The surface this nanobody covers is a patch of helices and loops, with a few hydrophobic side chains among many acidic ones. It belongs to a carrier domain-containing protein from Fastidiosipila sanguinis. All structures and binding effects here come from computer modelling, and none is measured.

Target, possibly one domain of the full protein: MRMKNKTNKTDSDFSFADIIDIVKKSIAKVSHLKYDDISLEDNLTEKLELDSLSLIELVVDLESFFDLRIAEEDLDDVQTVEDACELIESKLRN

Starting nanobody: EVQLVESGGGVVQPGGSLRLSCVASRIDVSSRYMAWYRQTPGNQRDWLATIRRNGITDYADSVKGRFTVSRDNAKNTVYLQMNSLRPEDTALYYCRDLYKNYWGQGTLVTVSS

Predicted structure:
């Protein structure tokens, strides 16, 4: 679908399943967690226990991977892994 | 522990149709993002389709228009309806729960004349 228009995005059409995989890998990278122990419903700070520095590293890693900008106000409603995935999808589709 | 059991694979001629089923236990498919993948020998598993907990579906370009993912919450089952099958659709097909990375054992689809 949104092809078309000189869109460099045909190869950047990450499926939502792809976004999930990448976000989980990034969480594992910035933490001591194993990929398979991360679930979409997990709260980033409570269940996964990411501290402020790990959260900053996560944002930086995701911005770099997806070539996106994530502003501080974008994070206001992000609590779970699923929320992070939905934020990334929203940024890629807009 | 979660179990996903795929079925419905078989041998079919090009242009034919098959419906794959994925019966889940210990999770509720209506509350999860469920996906279908396929794998040919020597290759990674390729994503085909996702059905989200709100019912939105997404498809890989290679199958869009030919495959339809759906679910029956009363039977705790996810389906992949495959139409206009081609020899390149020959693969082992897997069901996946995207929340906790659970996979089924796969069901083989062979498209051959």
């Amino acid at each position: 679908m949104r092809m078309k228009n000189k869109t460099n995005k045909t190869d950047s059409d990450f499926s939502f399943a792809d976004i999930i995989d990448i976000v989980k890998k990034s969480i594992a990278k910035v933490s001591h967690l194993k990929y398979d122990d991360i679930s979409l419903e997990d709260n980033l700070t409570e269940k996964l226990e990411l501290d402020s520095l790990s959260l900053i590293e996560l944002v930086v890693d995701l911005e770099s991977f997806f070539d996106l900008r994530i502003a501080e106000e974008d994070l206001d409603d992000v609590q779970t892994v699923e929320d992070a995935c939905e934020l990334i999808e929203s940024k890629l589709r807009n | 522990e979660v179990q996903l059991v795929e079925s419905g694979g078989g041998v079919v001629q090009p242009g034919g149709s098959l419906r794959l089923s994925c019966v889940a236990s210990r999770i509720d498919v209506s509350s999860r993002y469920m996906a279908w993948y396929r794998q040919t020998p020597g290759n990674q598993r390729d994503w085909l389709a996702t059905i989200r907990r709100n019912g939105i579906t997404d498809y890989a370009d290679s199958v869009k228009g030919r495959f339809t993912v759906s679910r029956d919450n009363a039977k705790n089952t996810v389906y992949l309806q495959m139409n206009s099958l081609r020899p390149e659709d020959t693969a082992l097909y897997y069901c996946r729960d995207l929340y906790k990375n659970y996979w089924g054992q796969g069901t083989l689809v062979t498209v051959s004349s």

Numbering runs sequentially along each chain, with no antibody scheme. On the target, F16, A17, I20 and L40 supply the nonpolar surface, with D21, K24, Y35, D36, E82, E86 and E89 around them. Each step alters the template, meaning the best design so far, and is judged against it.

The first step, R32N+R96Y, is expected to hurt binding. Binder R32 in CDR1 has no steady contact with the target, while R96 in CDR3 forms a salt bridge with target D21 and a hydrogen bond to Y35. Tyrosine cannot replace that charge pairing, and the variant has no reliable pose. The lost bridge is a plausible cause, but the two changes are not separated.

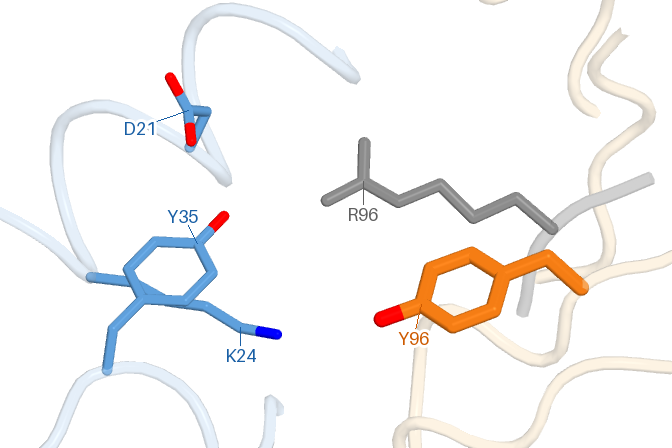
R96Y beside target D21, K24 and Y35, with the old side chain gray, the new one orange and the target's residues blue. Throughout, dashed lines are the polar contacts of just the one model drawn; the text counts only contacts that most of the models share.

R32I+Y99R is expected to hurt a great deal. Binder Y99 in CDR3 lies against target L40, pairs backbone to backbone with it, and hydrogen-bonds to E82. Its backbone also bonds to K24 and S39. Arginine puts a positive charge in place of the ring, and the model no longer places the nanobody with confidence. The isoleucine in CDR1 may share the blame.

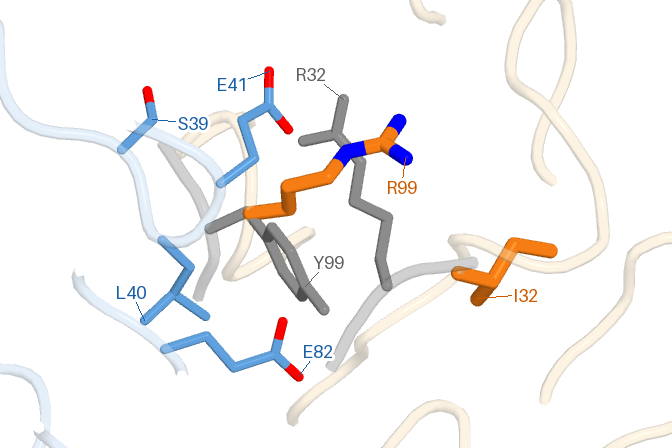
Y99R and R32I, with target S39, L40, E41 and E82.

With L98F+N101R, both in CDR3, binding is expected to suffer badly. Binder L98 rests on target A17 and I20, with a backbone hydrogen bond to K24, and N101 lies against Y35 and hydrogen-bonds to D36. Both replacements are bulkier, so crowding is possible, but no dependable pose emerges to show it.

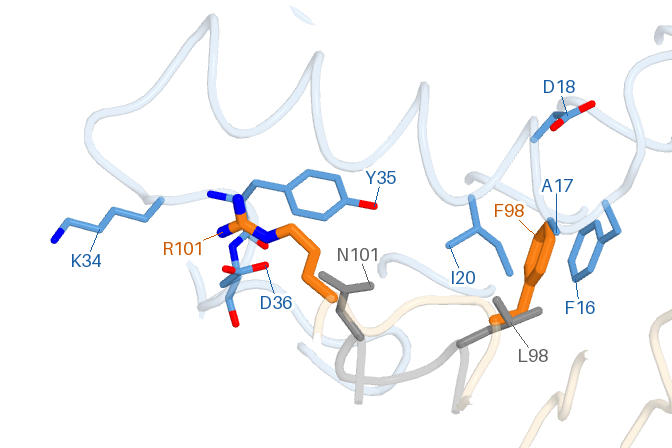
N101R and L98F laid onto the template's pose, near target A17, I20, Y35 and D36.

R96D+Y99G is expected to hurt severely. Aspartate puts a negative charge where the binder's arginine paired with target D21, and glycine removes the side chain that covered L40 while making the loop more flexible. Either could account for the uncertain placement of this variant.

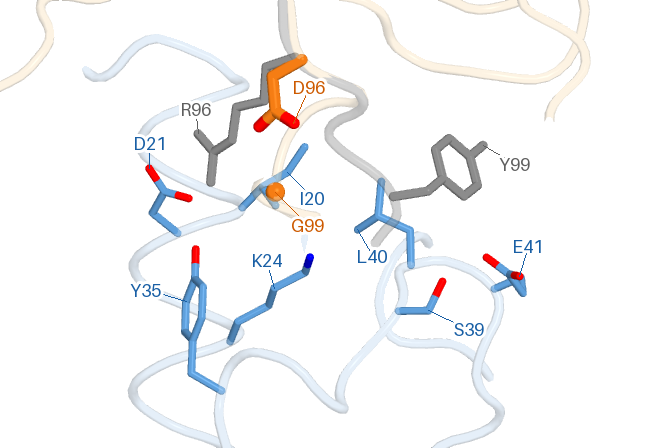
Y99G and R96D laid onto the template's pose, near target D21, K24, Y35 and L40.

For V29L+K100T, the expected harm is large. Binder V29 in CDR1 makes no lasting target contact, and K100 in CDR3 leans on target S39. The variant finds no settled pose. These modest contacts do not explain so large a loss, and neither change is tested alone.

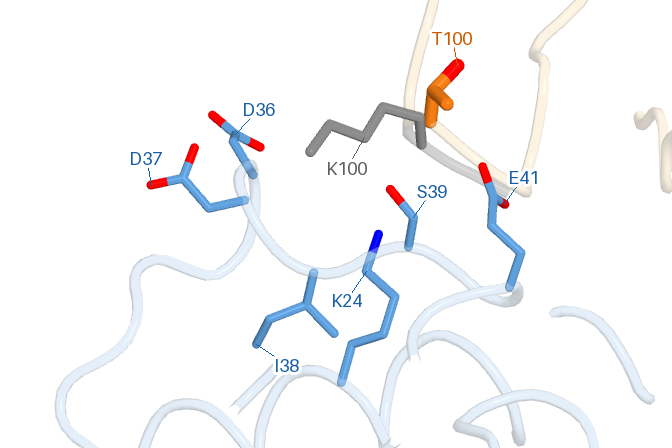
K100T, with target D36, D37, S39 and E41.

N101A, on its own, is expected to hurt greatly. Alanine cannot make the hydrogen bond to target D36 and offers less surface to Y35. The model loses confidence in the whole complex, which suggests that this small polar side chain helps anchor CDR3.

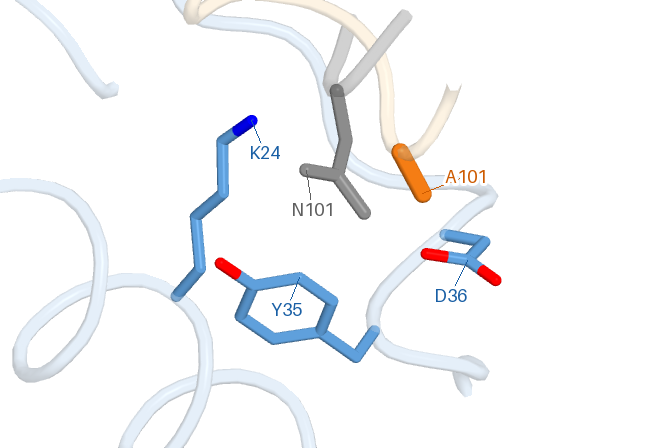
N101A laid onto the template's pose, near target K24, Y35 and D36.

Taken alone, L98F is expected to do heavy damage to binding. It leaves no trustworthy pose even with binder N101 intact. Phenylalanine is hydrophobic like leucine, so the likely problem is shape: a broad, rigid ring may not fit where the branched chain meets target A17 and I20.

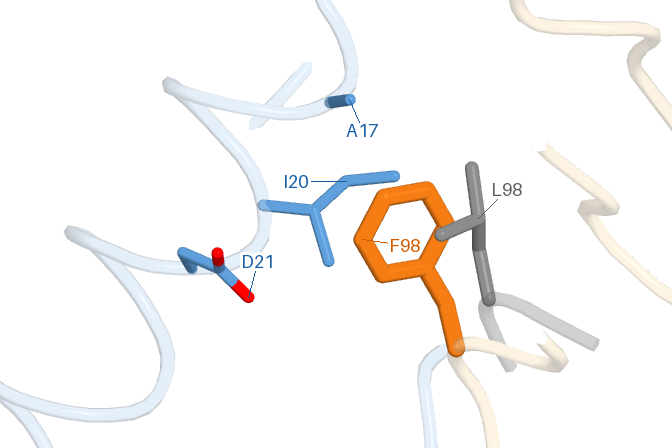
L98F beside target A17, I20 and D21.

L98Y is expected to hurt sharply. Tyrosine brings the same ring to target A17 and I20, plus a hydroxyl, and again the nanobody cannot be placed reliably. Together, the two aromatics suggest that this spot has little room to spare.

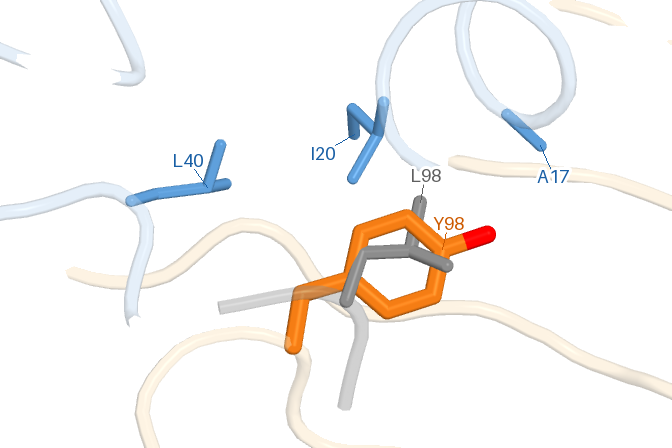
L98Y beside target A17, I20 and L40.

R53K is expected to help a great deal. This CDR2 residue forms a salt bridge with target E82 both before and after, so the contacts do not explain the gain. Lysine's compact charged tip may simply fit there more easily than arginine's broad one. R53K enters the template.

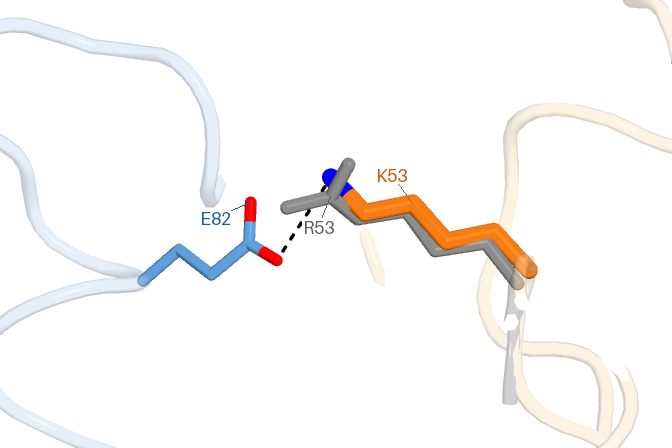
R53K and target E82.

Y99K is expected to hurt considerably. In the current template, the binder's tyrosine touches target E41 as well as L40 and keeps its bond to E82. With lysine there is no convincing pose, despite those nearby acids. Both positive residues tried here accompany a large loss, perhaps because the target's K24 is also close.

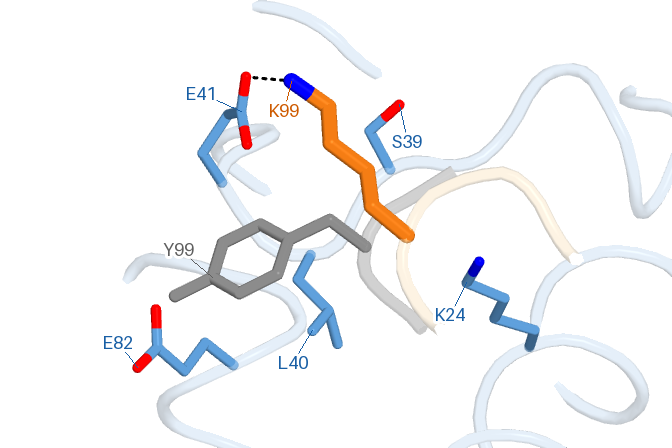
Y99K among target K24, S39, L40, E41 and E82.

R52K, in CDR2, is expected to hurt. Lysine keeps the arginine's packing against target F16 and its salt bridge with E89, so the contacts give no clear reason. The same swap that is favored one position along does not transfer, and binder R52 stays for now.

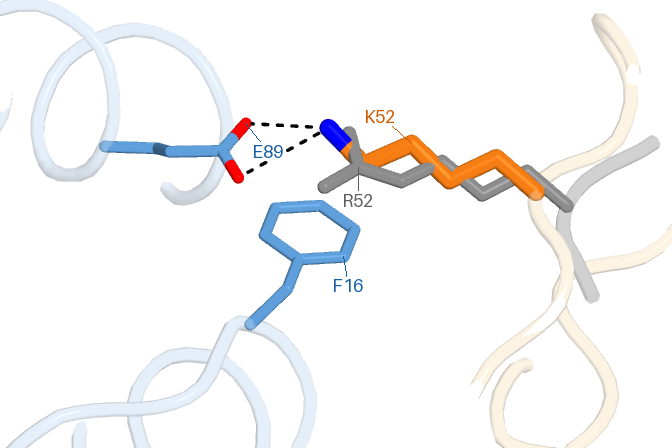
R52K with target F16 and E89.

The pair R52K+Y99N is expected to help. Binder K52 again meets target F16 and E89. N99 gives up the tyrosine's bonds to E82 and S39 and its contact with E41, but keeps the backbone bond to K24 and both the packing and backbone pairing with L40.

Since R52K alone is unfavorable, the gain points to Y99N, at least alongside K52. The ring is evidently dispensable, and a small, neutral amide may let the loop sit more comfortably on L40. Both changes are carried forward.

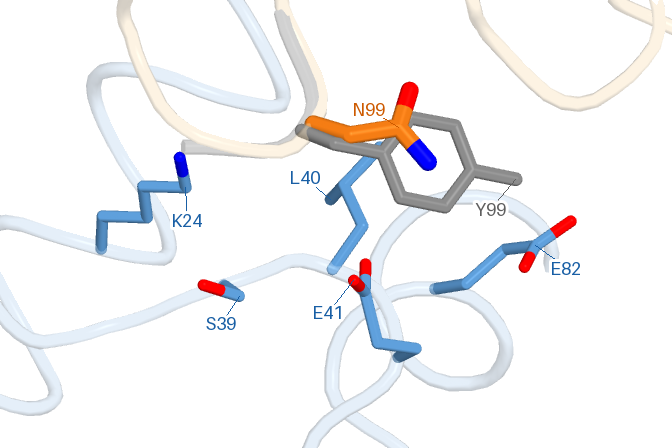
Y99N among target K24, S39, L40, E41 and E82.

D58E is expected to help. The aspartate in the binder's CDR2 only grazes target R93. Glutamate, one carbon longer, forms a salt bridge with R93 and a hydrogen bond to the backbone of F16, and binder N99 now touches E41. The extra reach seems to outweigh sitting near the like charge of target E89. E58 joins the template.

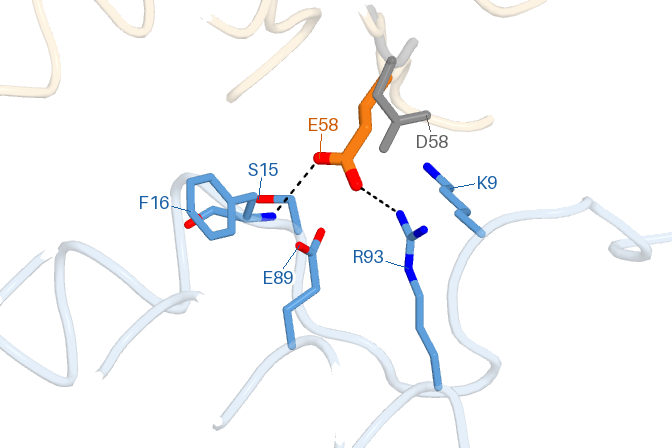
D58E with target S15, F16, E89 and R93.

N101K is expected to hurt binding badly. Lysine still lies against target Y35, but loses the hydrogen bond to D36 and forms no salt bridge in its place. The disturbance spreads along CDR3: R96 loses its bridge to target D21, L98 its backbone bond to K24, and N99 its pairing with L40. Binder K100 gains only a bond to S39. With both shorter and longer replacements disfavored, asparagine's particular length and hydrogen bonding appear to hold the loop in position.

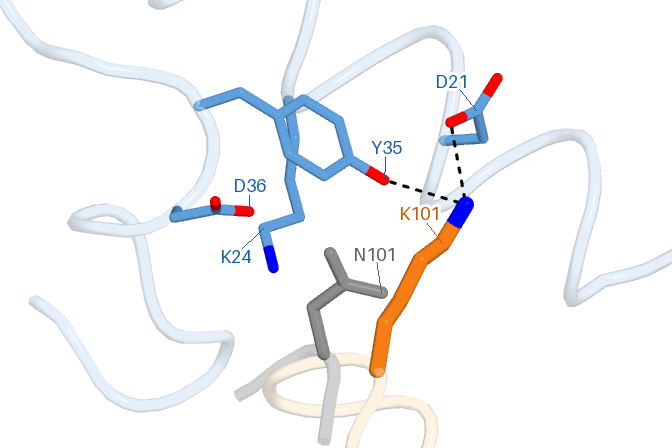
N101K near target D21, K24, Y35 and D36.

L98P is expected to hurt. Proline still rests on target A17 and I20, but the backbone bond to K24 disappears, as does binder N99's backbone pairing with L40. Further off, binder Y33 loses its bond to E86 and W47 its contact with A17. New links, from the N99 side chain to the L40 backbone and from K100 to S39 and E41, do not compensate. Proline seems to fit better than the aromatics, but its constrained backbone probably reshapes the loop.

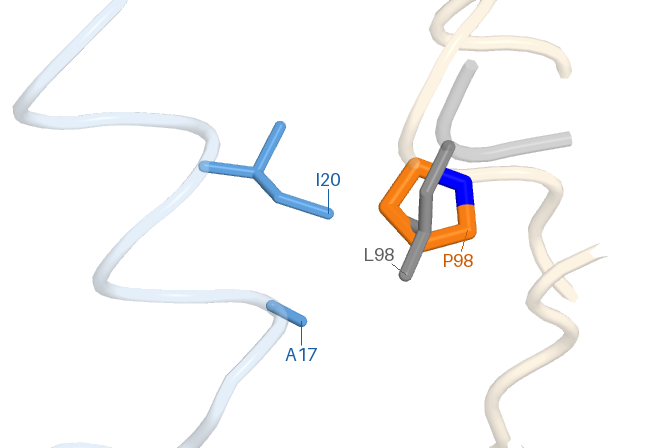
L98P beside target A17 and I20.

Y59Q is expected to make little difference. Neither tyrosine nor glutamine at this CDR2 position keeps a steady contact with the target, which fits the neutral result. The template retains Y59.

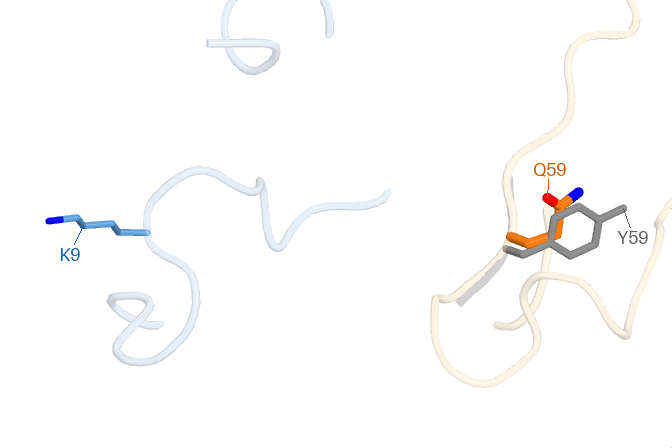
Y59Q with target K9.

The best design overall is the starting nanobody with R52K+R53K+D58E+Y99N. It is predicted to bind far better than the start, and its modelled interface is confident.

Final nanobody: EVQLVESGGGVVQPGGSLRLSCVASRIDVSSRYMAWYRQTPGNQRDWLATIKKNGITEYADSVKGRFTVSRDNAKNTVYLQMNSLRPEDTALYYCRDLNKNYWGQGTLVTVSS

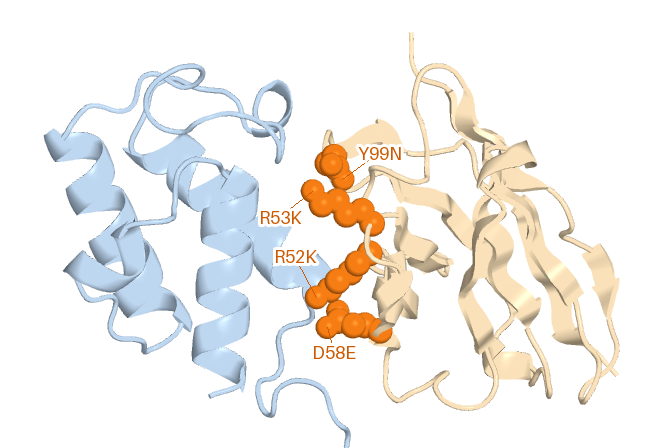
The whole final complex, with the target pale blue, the binder pale orange and the side chains that differ from the start as orange spheres.

The predictions favor a binder that grips this target through a precisely fitted CDR3. That means leucine at 98 on target A17 and I20, a small neutral amide at 99 with its backbone paired to L40, and asparagine at 101 against Y35 and D36. R96, bridging to target D21, and K100, on S39, look worth keeping, though each is changed only alongside another residue. Binder Y33, on target F16, L40, E82 and E86, and W47, on S15 and A17, complete the core but are untested.

In CDR2, the predictions favor charges of the proper length and shape: lysine at 53 for target E82 and glutamate at 58 to reach R93. Position 52 holds a positive residue beside F16 and E89, with lysine favored only in company with N99. The changes to avoid are aromatics or proline at 98, a positive charge at 99, and alanine or a long basic side chain at 101. Acidic as this surface is, adding positive charge to CDR3 is predicted to weaken binding in every variant that tries it.